# A minibinder for flagellar FliJ

The target is the flagellar protein FliJ from Comamonadaceae.

Target sequence: MADPRGFNDTLAPVRQRAQWQLDEALAKLAGLCTQLGAARHTLTALEQRAREQAAHAGNAWRTRVDPSLQTRALHFLARVHSEQAAARLRIAELEQHESAARAESVKRQARLESLQRHRDEALGHFIQEQQRKDSVRADDDWLTRNPVTPRRSPP

Starting binder sequence: SKLIEEAIEKTKTMSPEEAREYVGDMPPALVELANEDPDDGVVTWEDVFEFFKRAYEIIAEKEAQ

Predicted starting complex, target first:
């Protein structure tokens, strides 16, 4: 196993900052996705409430004529329409924020990956230089310890 | 609106019972279309409100005959 002792990781603080920035961006994106899901659920619920009130009014008209029901249905549907419009605006705002947060997360991920690749390449080079130095040192030790001399029966 | 005028014209040949059934089916269908495209679709929320205002008159006229 290569021994990485002595490797000087001078960019470690920068890489740590990049990791923190990515974590923060991902947390923000997750929060926006949750808010967007809730806003979409609210709009779906409002659409369902409008359908239910319309069906109720229609059923009542099949069996009787009741002007107070008409007035209450109109008031209710006008309120639901207003709430639907507000929900659609909130969804549009959240979609814009989510798009920006997603782009920022991609940017932070790419920066962190670049810094990680640089560290990995620098470490790989450092390890291979240590192995080369160890091989040269072993060859020198062999030549020093066992100098090349003809071995005859010396006599 | 044009949608309401077409609904009134269609009910002229119906019995009061047929007219009530037709008018009763319209609100959920109109709301579904208005939910899809509330401002610039074939059916808007203004059309839904207009239909609800006129539905009582349509049925009352048929029953008075």
């Amino acid at each position: 196993m290569a021994d990485p002792r002595g490797f000087n990781d001078t960019l470690a603080p920068v890489r740590q900052r990049a990791q923190w920035q990515l974590d923060e961006a991902l947390a923000k994106l997750a929060g926006l996705c949750t808010q967007l899901g809730a806003a979409r659920h609210t709009l779906t619920a409002l659409e369902q409430r409008a359908r239910e009130q319309a069906a109720h009014a229609g059923n009542a008209w099949r069996t009787r004529v009741d002007p107070s029901l008409q007035t209450r249905a109109l008031h209710f549907l006008a309120r639901v329409h207003s709430e639907q419009a507000a929900a659609r605006l909130r969804i549009a705002e959240l979609e814009q924020h989510e798009s920006a947060a997603r782009a920022e997360s991609v940017k932070r991920q790419a920066r962190l990956e670049s810094l990680q690749r640089h560290r990995d390449e620098a470490l790989g080079h450092f390890i291979q230089e240590q192995q080369r130095k160890d091989s040269v040192r072993a060859d020198d030790d062999w030549l020093t310890r066992n100098p090349v001399t003809p071995r005859r029966s010396p006599p | 609106s044009k949608l309401i005028e077409e609904a009134i014209e269609k009910t002229k040949t119906m019995s009061p019972e047929e007219a009530r059934e037709y008018v009763g089916d319209m609100p959920p269908a109109l709301v579904e279309l208005a939910n899809e495209d509330p401002d610039d679709g074939v059916v808007t929320w203004e059309d839904v409100f207009e239909f609800f205002k006129r539905a009582y008159e349509i049925i009352a006229e048929k029953e008075a005959q």

All structures and shifts in binding described here are computational predictions, and none has been checked by experiment.

## 1. Position 27

The change is P to I at position 27, in binder helix 2, where proline rests against target A54 and W61. Predicted binding is improved, and this variant becomes the reference. Isoleucine touches the same residues, while binder Y56 gains contact with W61. The branched side chain may fit this nonpolar patch better, or removing proline may relax the helix.

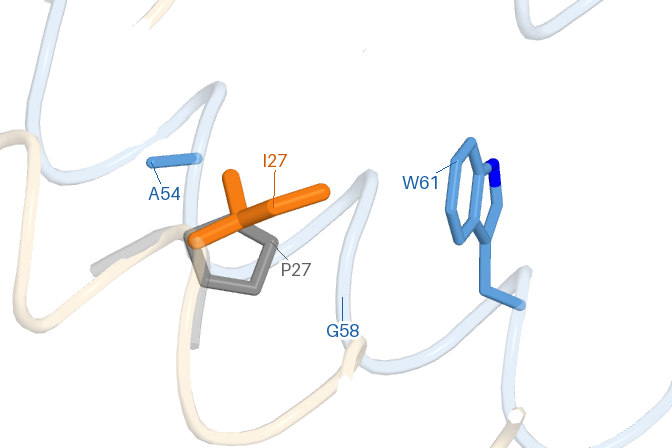
P to I at position 27 near target A54, G58 and W61, with the old side chain gray, the new one orange and target residues blue. The close-ups each come from a single predicted structure, whose polar contacts are dashed; the description keeps to bonds found in a majority of the models.

## 2. Positions 20, 24 and 60

This variant combines R to Q at position 20, G to R at position 24 and A to V at position 60. In helix 2, R20 lies against target W61, R62 and R64 and hydrogen-bonds to the R62 backbone, while the G24 backbone also bonds to R62. A60, in helix 3, has no lasting contact.

Predicted affinity decreases sharply. Q20 only grazes the target, V60 stays clear, and R24 puts a positive charge beside R62, whose salt bridges to binder E21 and D25 disappear. Crowding and repulsion are plausible causes, though no single change is isolated.

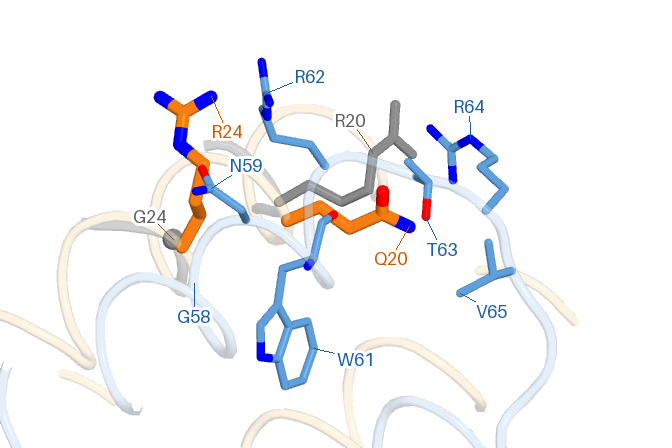
R to Q at position 20 and G to R at position 24, beside target G58, W61 and R62.

## 3. Position 45

In helix 3, the change is W to F at position 45. Tryptophan contacts target A50, L77, H81 and Q84 and hydrogen-bonds to Q84. Predicted binding is unchanged, so tryptophan stays. Phenylalanine touches just H81 and Q84 and cannot form that bond, which suggests that a smaller aromatic ring suffices.

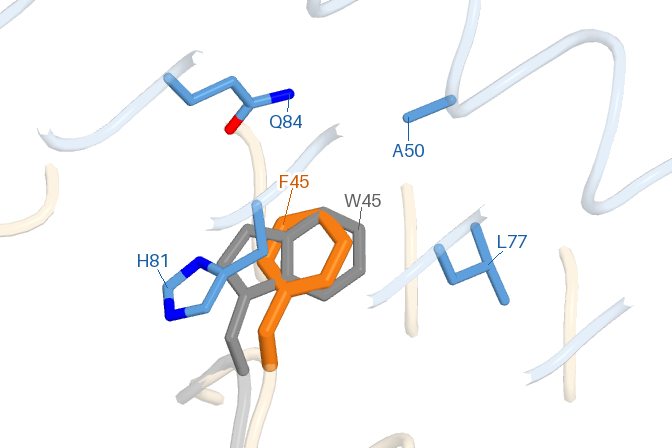
W to F at position 45, with target A50, L77, H81 and Q84.

## 4. Position 27

Next is I to V at position 27, where isoleucine meets target A54 and W61. The calculation shows no clear preference, and isoleucine is retained. The binder shifts, bringing valine against target A57 and G58 and breaking several links to R62. New contacts, including binder V31 with target L77, may compensate.

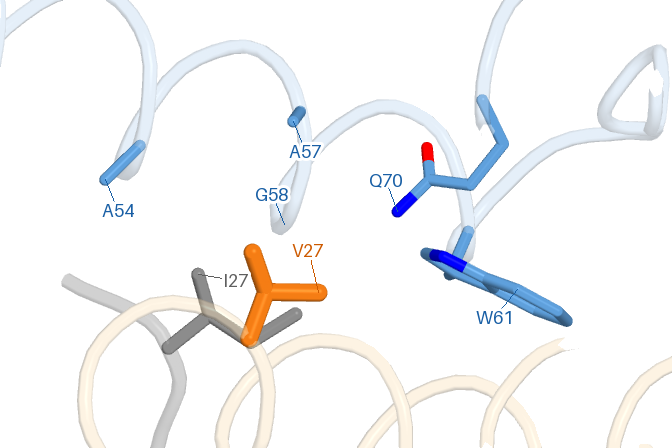
I to V at position 27, among target A54, A57, G58 and W61.

## 5. Position 56

The change is Y to E at position 56, in helix 3, where the ring covers target W61, V65, P67 and Q70. Predicted affinity holds roughly steady, and the reference is kept. Glutamate touches only W61, but binder E63 gains a salt bridge to target R64, possibly offsetting the lost packing.

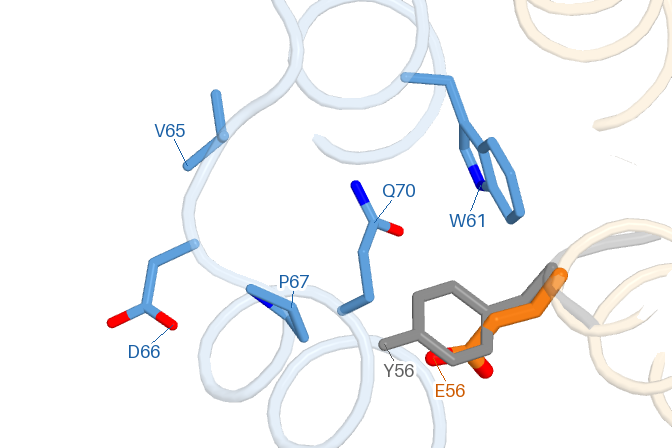
Y to E at position 56, with target W61, V65, P67 and Q70.

## 6. Position 52

This variant has F to Y at position 52, in helix 3. Phenylalanine sits against target W61, Q70, A73 and L74, with a backbone hydrogen bond to Q70. Predicted binding is essentially unchanged, and the change is not adopted. Tyrosine hydrogen-bonds to Q70 and reaches L77, while binder R20 and G24 lose hydrogen bonds to target R62. These gains and losses may cancel.

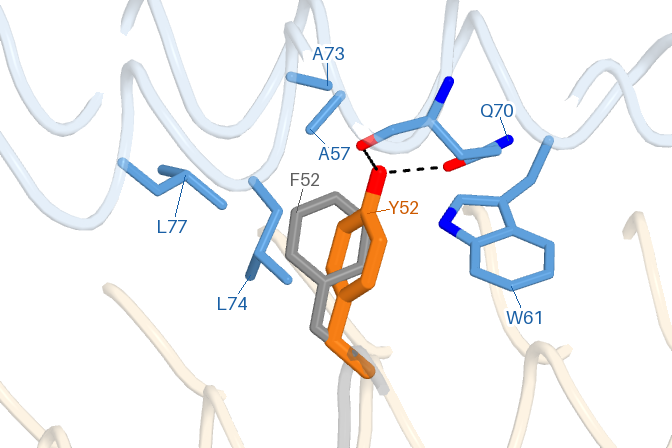
F to Y at position 52, with target W61, Q70, L74 and L77.

## 7. Positions 24 and 49

Here G to N at position 24 accompanies F to K at position 49. The glycine backbone bonds to target R62, and F49, in helix 3, lies on target L77, A78 and H81. The calculation strongly disfavors the pair. N24 presses against target G58, and R62 loses both the backbone bond and its salt bridge to binder D25. K49 keeps L77 and A78 but brings charge to a nonpolar surface. Either change could be responsible.

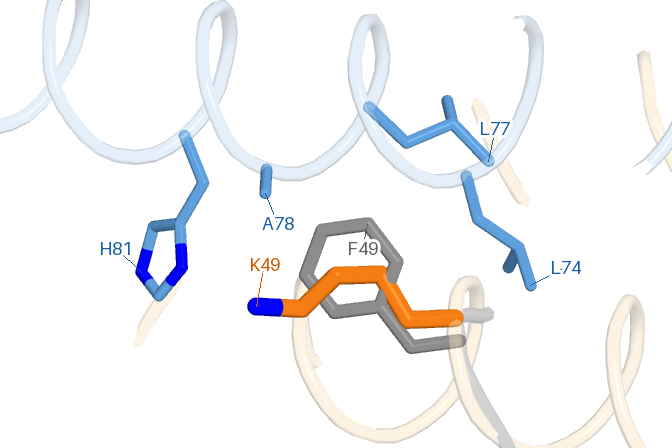
F to K at position 49, with target L74, L77, A78 and H81.

## 8. Positions 35, 53 and 60

The changes are N to Q at position 35, K to R at position 53 and A to M at position 60. N35, in helix 2, hydrogen-bonds to target E47, Q84 and R88. In helix 3, K53 touches target L74 and A60 has no steady partner.

Predicted affinity increases, making this the new reference. Q35 preserves the hydrogen bonds and adds packing against Q84, while R53 only brushes target Q70 and L74, and M60 makes no lasting contact. Glutamine's reach may help, as may the helix-forming tendencies of the new residues, but their contributions cannot be separated.

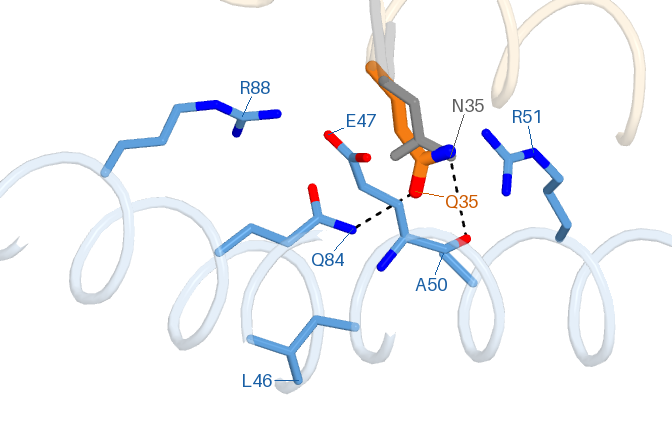
N to Q at position 35, with target E47, Q84 and R88.

## 9. Positions 27 and 53

This variant pairs I to M at position 27 with R to K at position 53. I27 contacts target A54, and R53 skims Q70 and L74. With predicted binding about level, the reference stands. M27 lightly touches A54 and L77, and K53 settles onto L74. Both changes preserve the side chain's general chemistry, which may explain the tolerance.

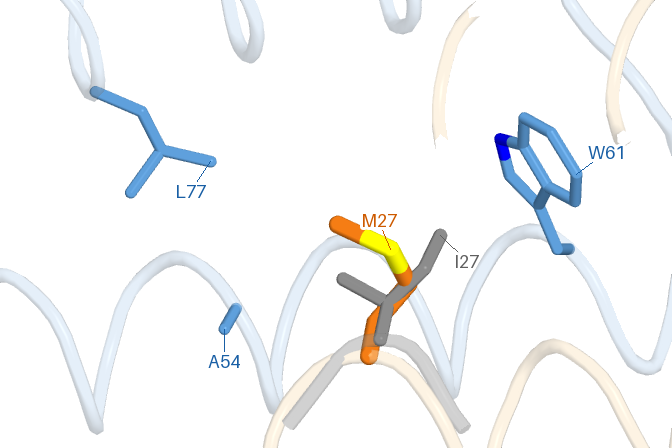
I to M at position 27, with target A54, W61 and L77.

## 10. Positions 20 and 24

The changes are R to L at position 20 and G to R at position 24. R20 lies along target W61, R62 and V65, and both original residues hydrogen-bond to R62. Predicted binding is greatly reduced. The binder cannot be placed reliably, so its new contacts are unknown. Leucine's side chain cannot hydrogen-bond, and R24 may again crowd and repel R62.

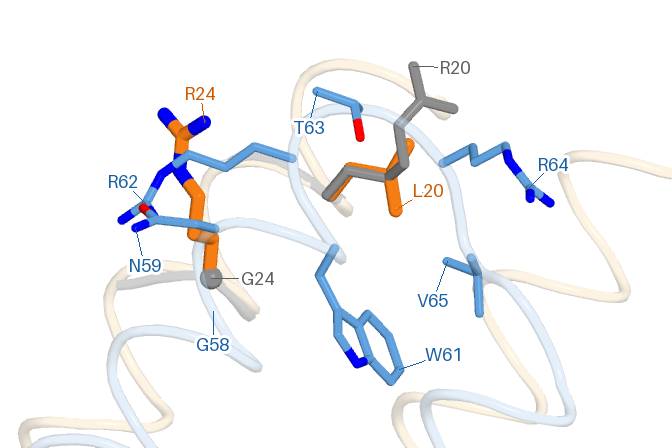
R to L at position 20 and G to R at position 24, overlaid on the reference pose near target G58, W61 and R62.

## 11. Positions 35 and 49

Here Q to N at position 35 comes with F to M at position 49. Q35 bonds to target E47, Q84 and R88, and F49 covers L77, A78 and H81. The calculation disfavors this variant. N35 keeps the hydrogen bonds but stops packing against Q84, while M49 trades H81 for L74. The shorter amide, the missing ring or both may account for the decline.

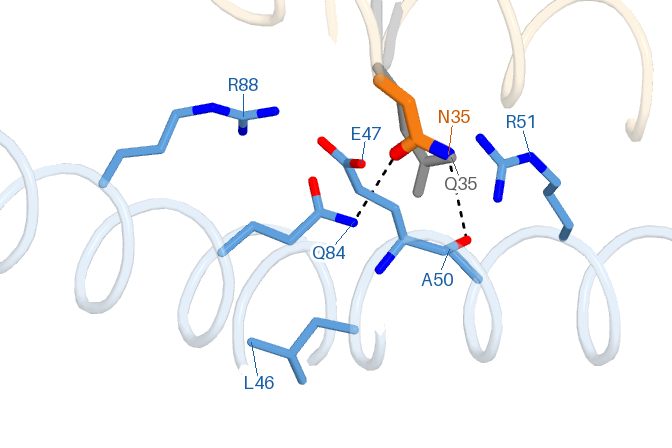
Q to N at position 35, beside target E47, Q84 and R88.

## 12. Positions 25 and 27

This variant combines D to E at position 25 and I to Y at position 27, both in helix 2. D25 forms a salt bridge with target R62, and I27 touches A54. Predicted affinity decreases steeply. E25 scarcely reaches R62, while Y27 spreads across target A54, A57, G58, L74 and L77. Binder P28 and V31 lose contacts, so the ring may be wedging helix 2 away, although the lost salt bridge could matter as much.

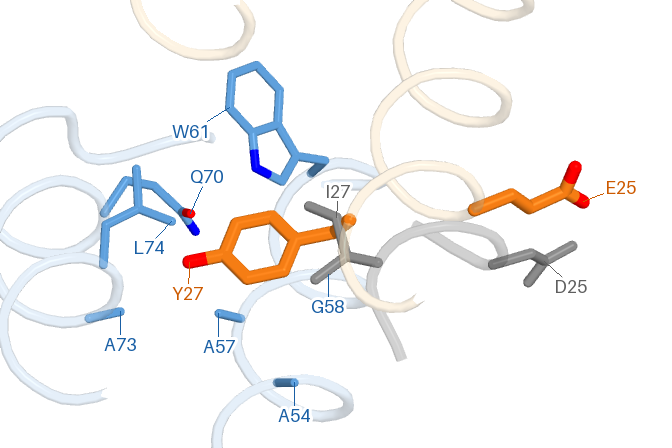
I to Y at position 27 and D to E at position 25, with target A54, A57, G58 and L74.

## 13. Positions 11 and 52

The changes are T to V at position 11 and F to V at position 52. T11, in helix 1, has no steady target contact. F52 touches target A57, W61, Q70, A73, L74 and L77.

The calculation favors this variant, which becomes the reference. V52 keeps W61, L74 and L77, and V11 stays off the target. Binder R20 gains contact with target T63, and E21 adds a backbone bond to R62. A smaller residue at 52 may let the binder seat better, but V11 could also contribute by stabilizing the fold.

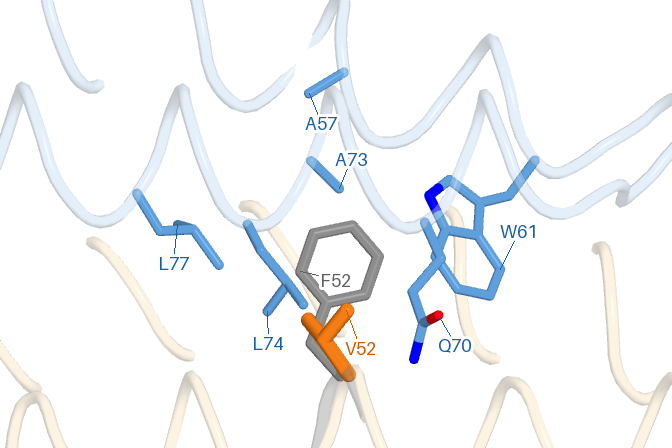
F to V at position 52, with target W61, Q70, L74 and L77.

## 14. Position 37

In the loop after helix 2, the change is D to G at position 37, where aspartate has no lasting target contact. Predicted binding is unchanged, and aspartate remains. Glycine makes no steady contact either, so this side chain probably matters little to recognition.

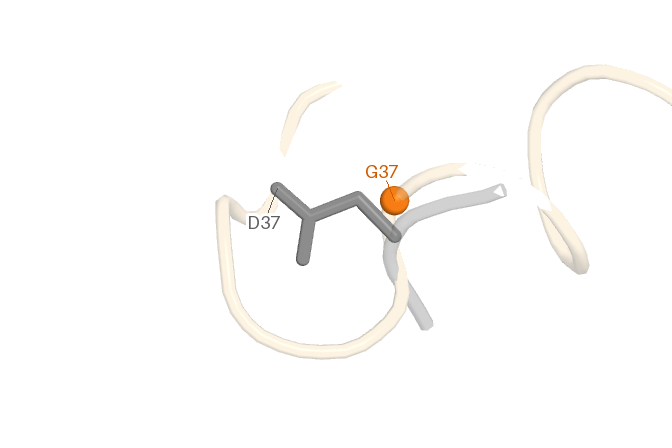
D to G at position 37, with no target residue close enough to show.

## 15. Position 20

The change is R to E at position 20. Arginine stretches over target W61, R62, T63 and V65, hydrogen-bonding to the backbones of R62 and T63. Predicted binding is reduced. Glutamate touches only V65, and binder E21 loses its bonds to R62. Despite the target's nearby arginines, this position appears to need a long hydrogen-bond donor more than a negative charge.

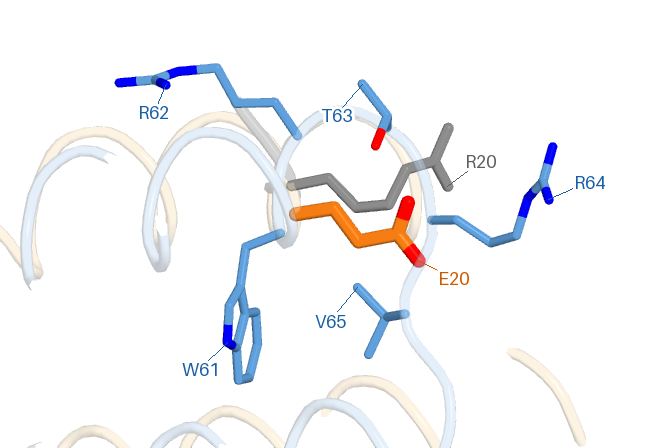
R to E at position 20, beside target W61, R62, T63 and V65.

## 16. Positions 24, 27 and 32

This variant carries G to N at position 24, I to F at position 27 and E to I at position 32, all in helix 2. G24 bonds to target R62, I27 contacts G58 and W61, and E32 forms a salt bridge with R51.

Predicted affinity decreases. N24 hydrogen-bonds to the G58 backbone, F27 touches target A54, W61, F76 and L77, and I32 meets R51 without a salt bridge. Binder R20 and E21 lose contacts with R62. Added bulk may displace the helix, though the lost charge pair is another candidate.

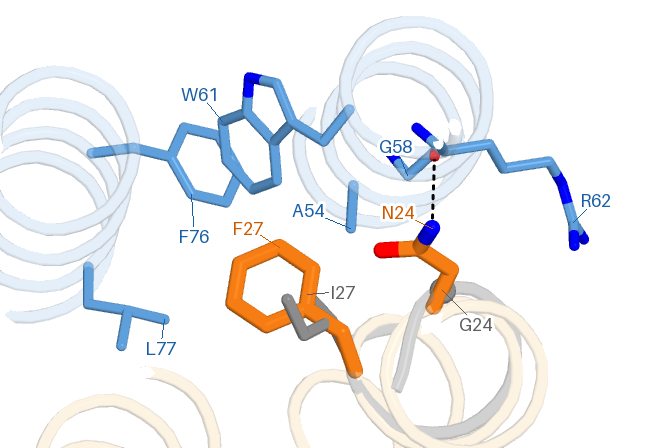
I to F at position 27 and G to N at position 24, with target G58, W61, R62 and L77.

## 17. Position 24

The change is G to H at position 24, where the glycine backbone hydrogen-bonds to target R62. Predicted binding is much reduced. Histidine lies against target G58, N59 and R62, its backbone bond is gone, and binder R20, E21 and D25 each lose a polar link. Made alone, this change is the clearest sign that the helices approach too closely here to admit a bulky side chain.

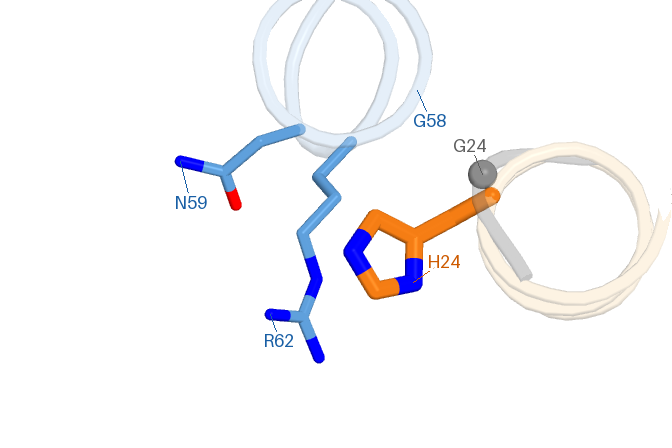
G to H at position 24, against target G58, N59 and R62.

## The final design and what FliJ asks of a binder

The best design is variant 13, whose predicted binding is greatly improved over the start and whose interface is modelled with confidence. It carries V11, I27, Q35, V52, R53 and M60.

Final binder sequence: SKLIEEAIEKVKTMSPEEAREYVGDMIPALVELAQEDPDDGVVTWEDVFEFVRRAYEIIMEKEAQ

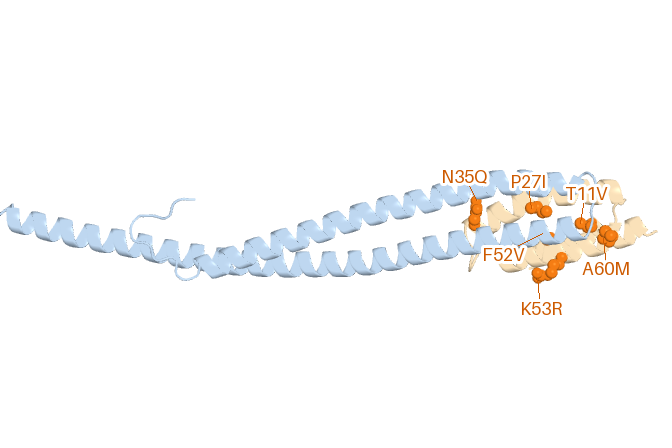
The final complex, with the target pale blue, the binder pale orange and side chains that differ from the start as orange spheres.

The predictions favor a close fit around target W61 and R62. Binder position 24 should stay glycine, since every variant replacing it is disfavored. Position 20 suits arginine, which reaches the backbone of target R62 and T63. Acidic E21 and D25 pair with target R62, and E32 with R51, though none is tested alone.

Along the nonpolar surface from target A54 to A78, the calculation favors moderate bulk. Isoleucine at binder position 27 is preferred to proline, valine is tolerated, and aromatic rings appear only in disfavored combinations. Valine at 52 and phenylalanine at 49 cover target L74, L77 and A78, and glutamine at 35 links E47, Q84 and R88. Evidence for these last choices comes from combined changes. Positions 37, 45 and 56 each tolerate the one substitution tried.

The predictions argue against bulk at position 24, an acid at position 20, and extra packing that comes at the expense of the hydrogen bonds and salt bridges around target R62.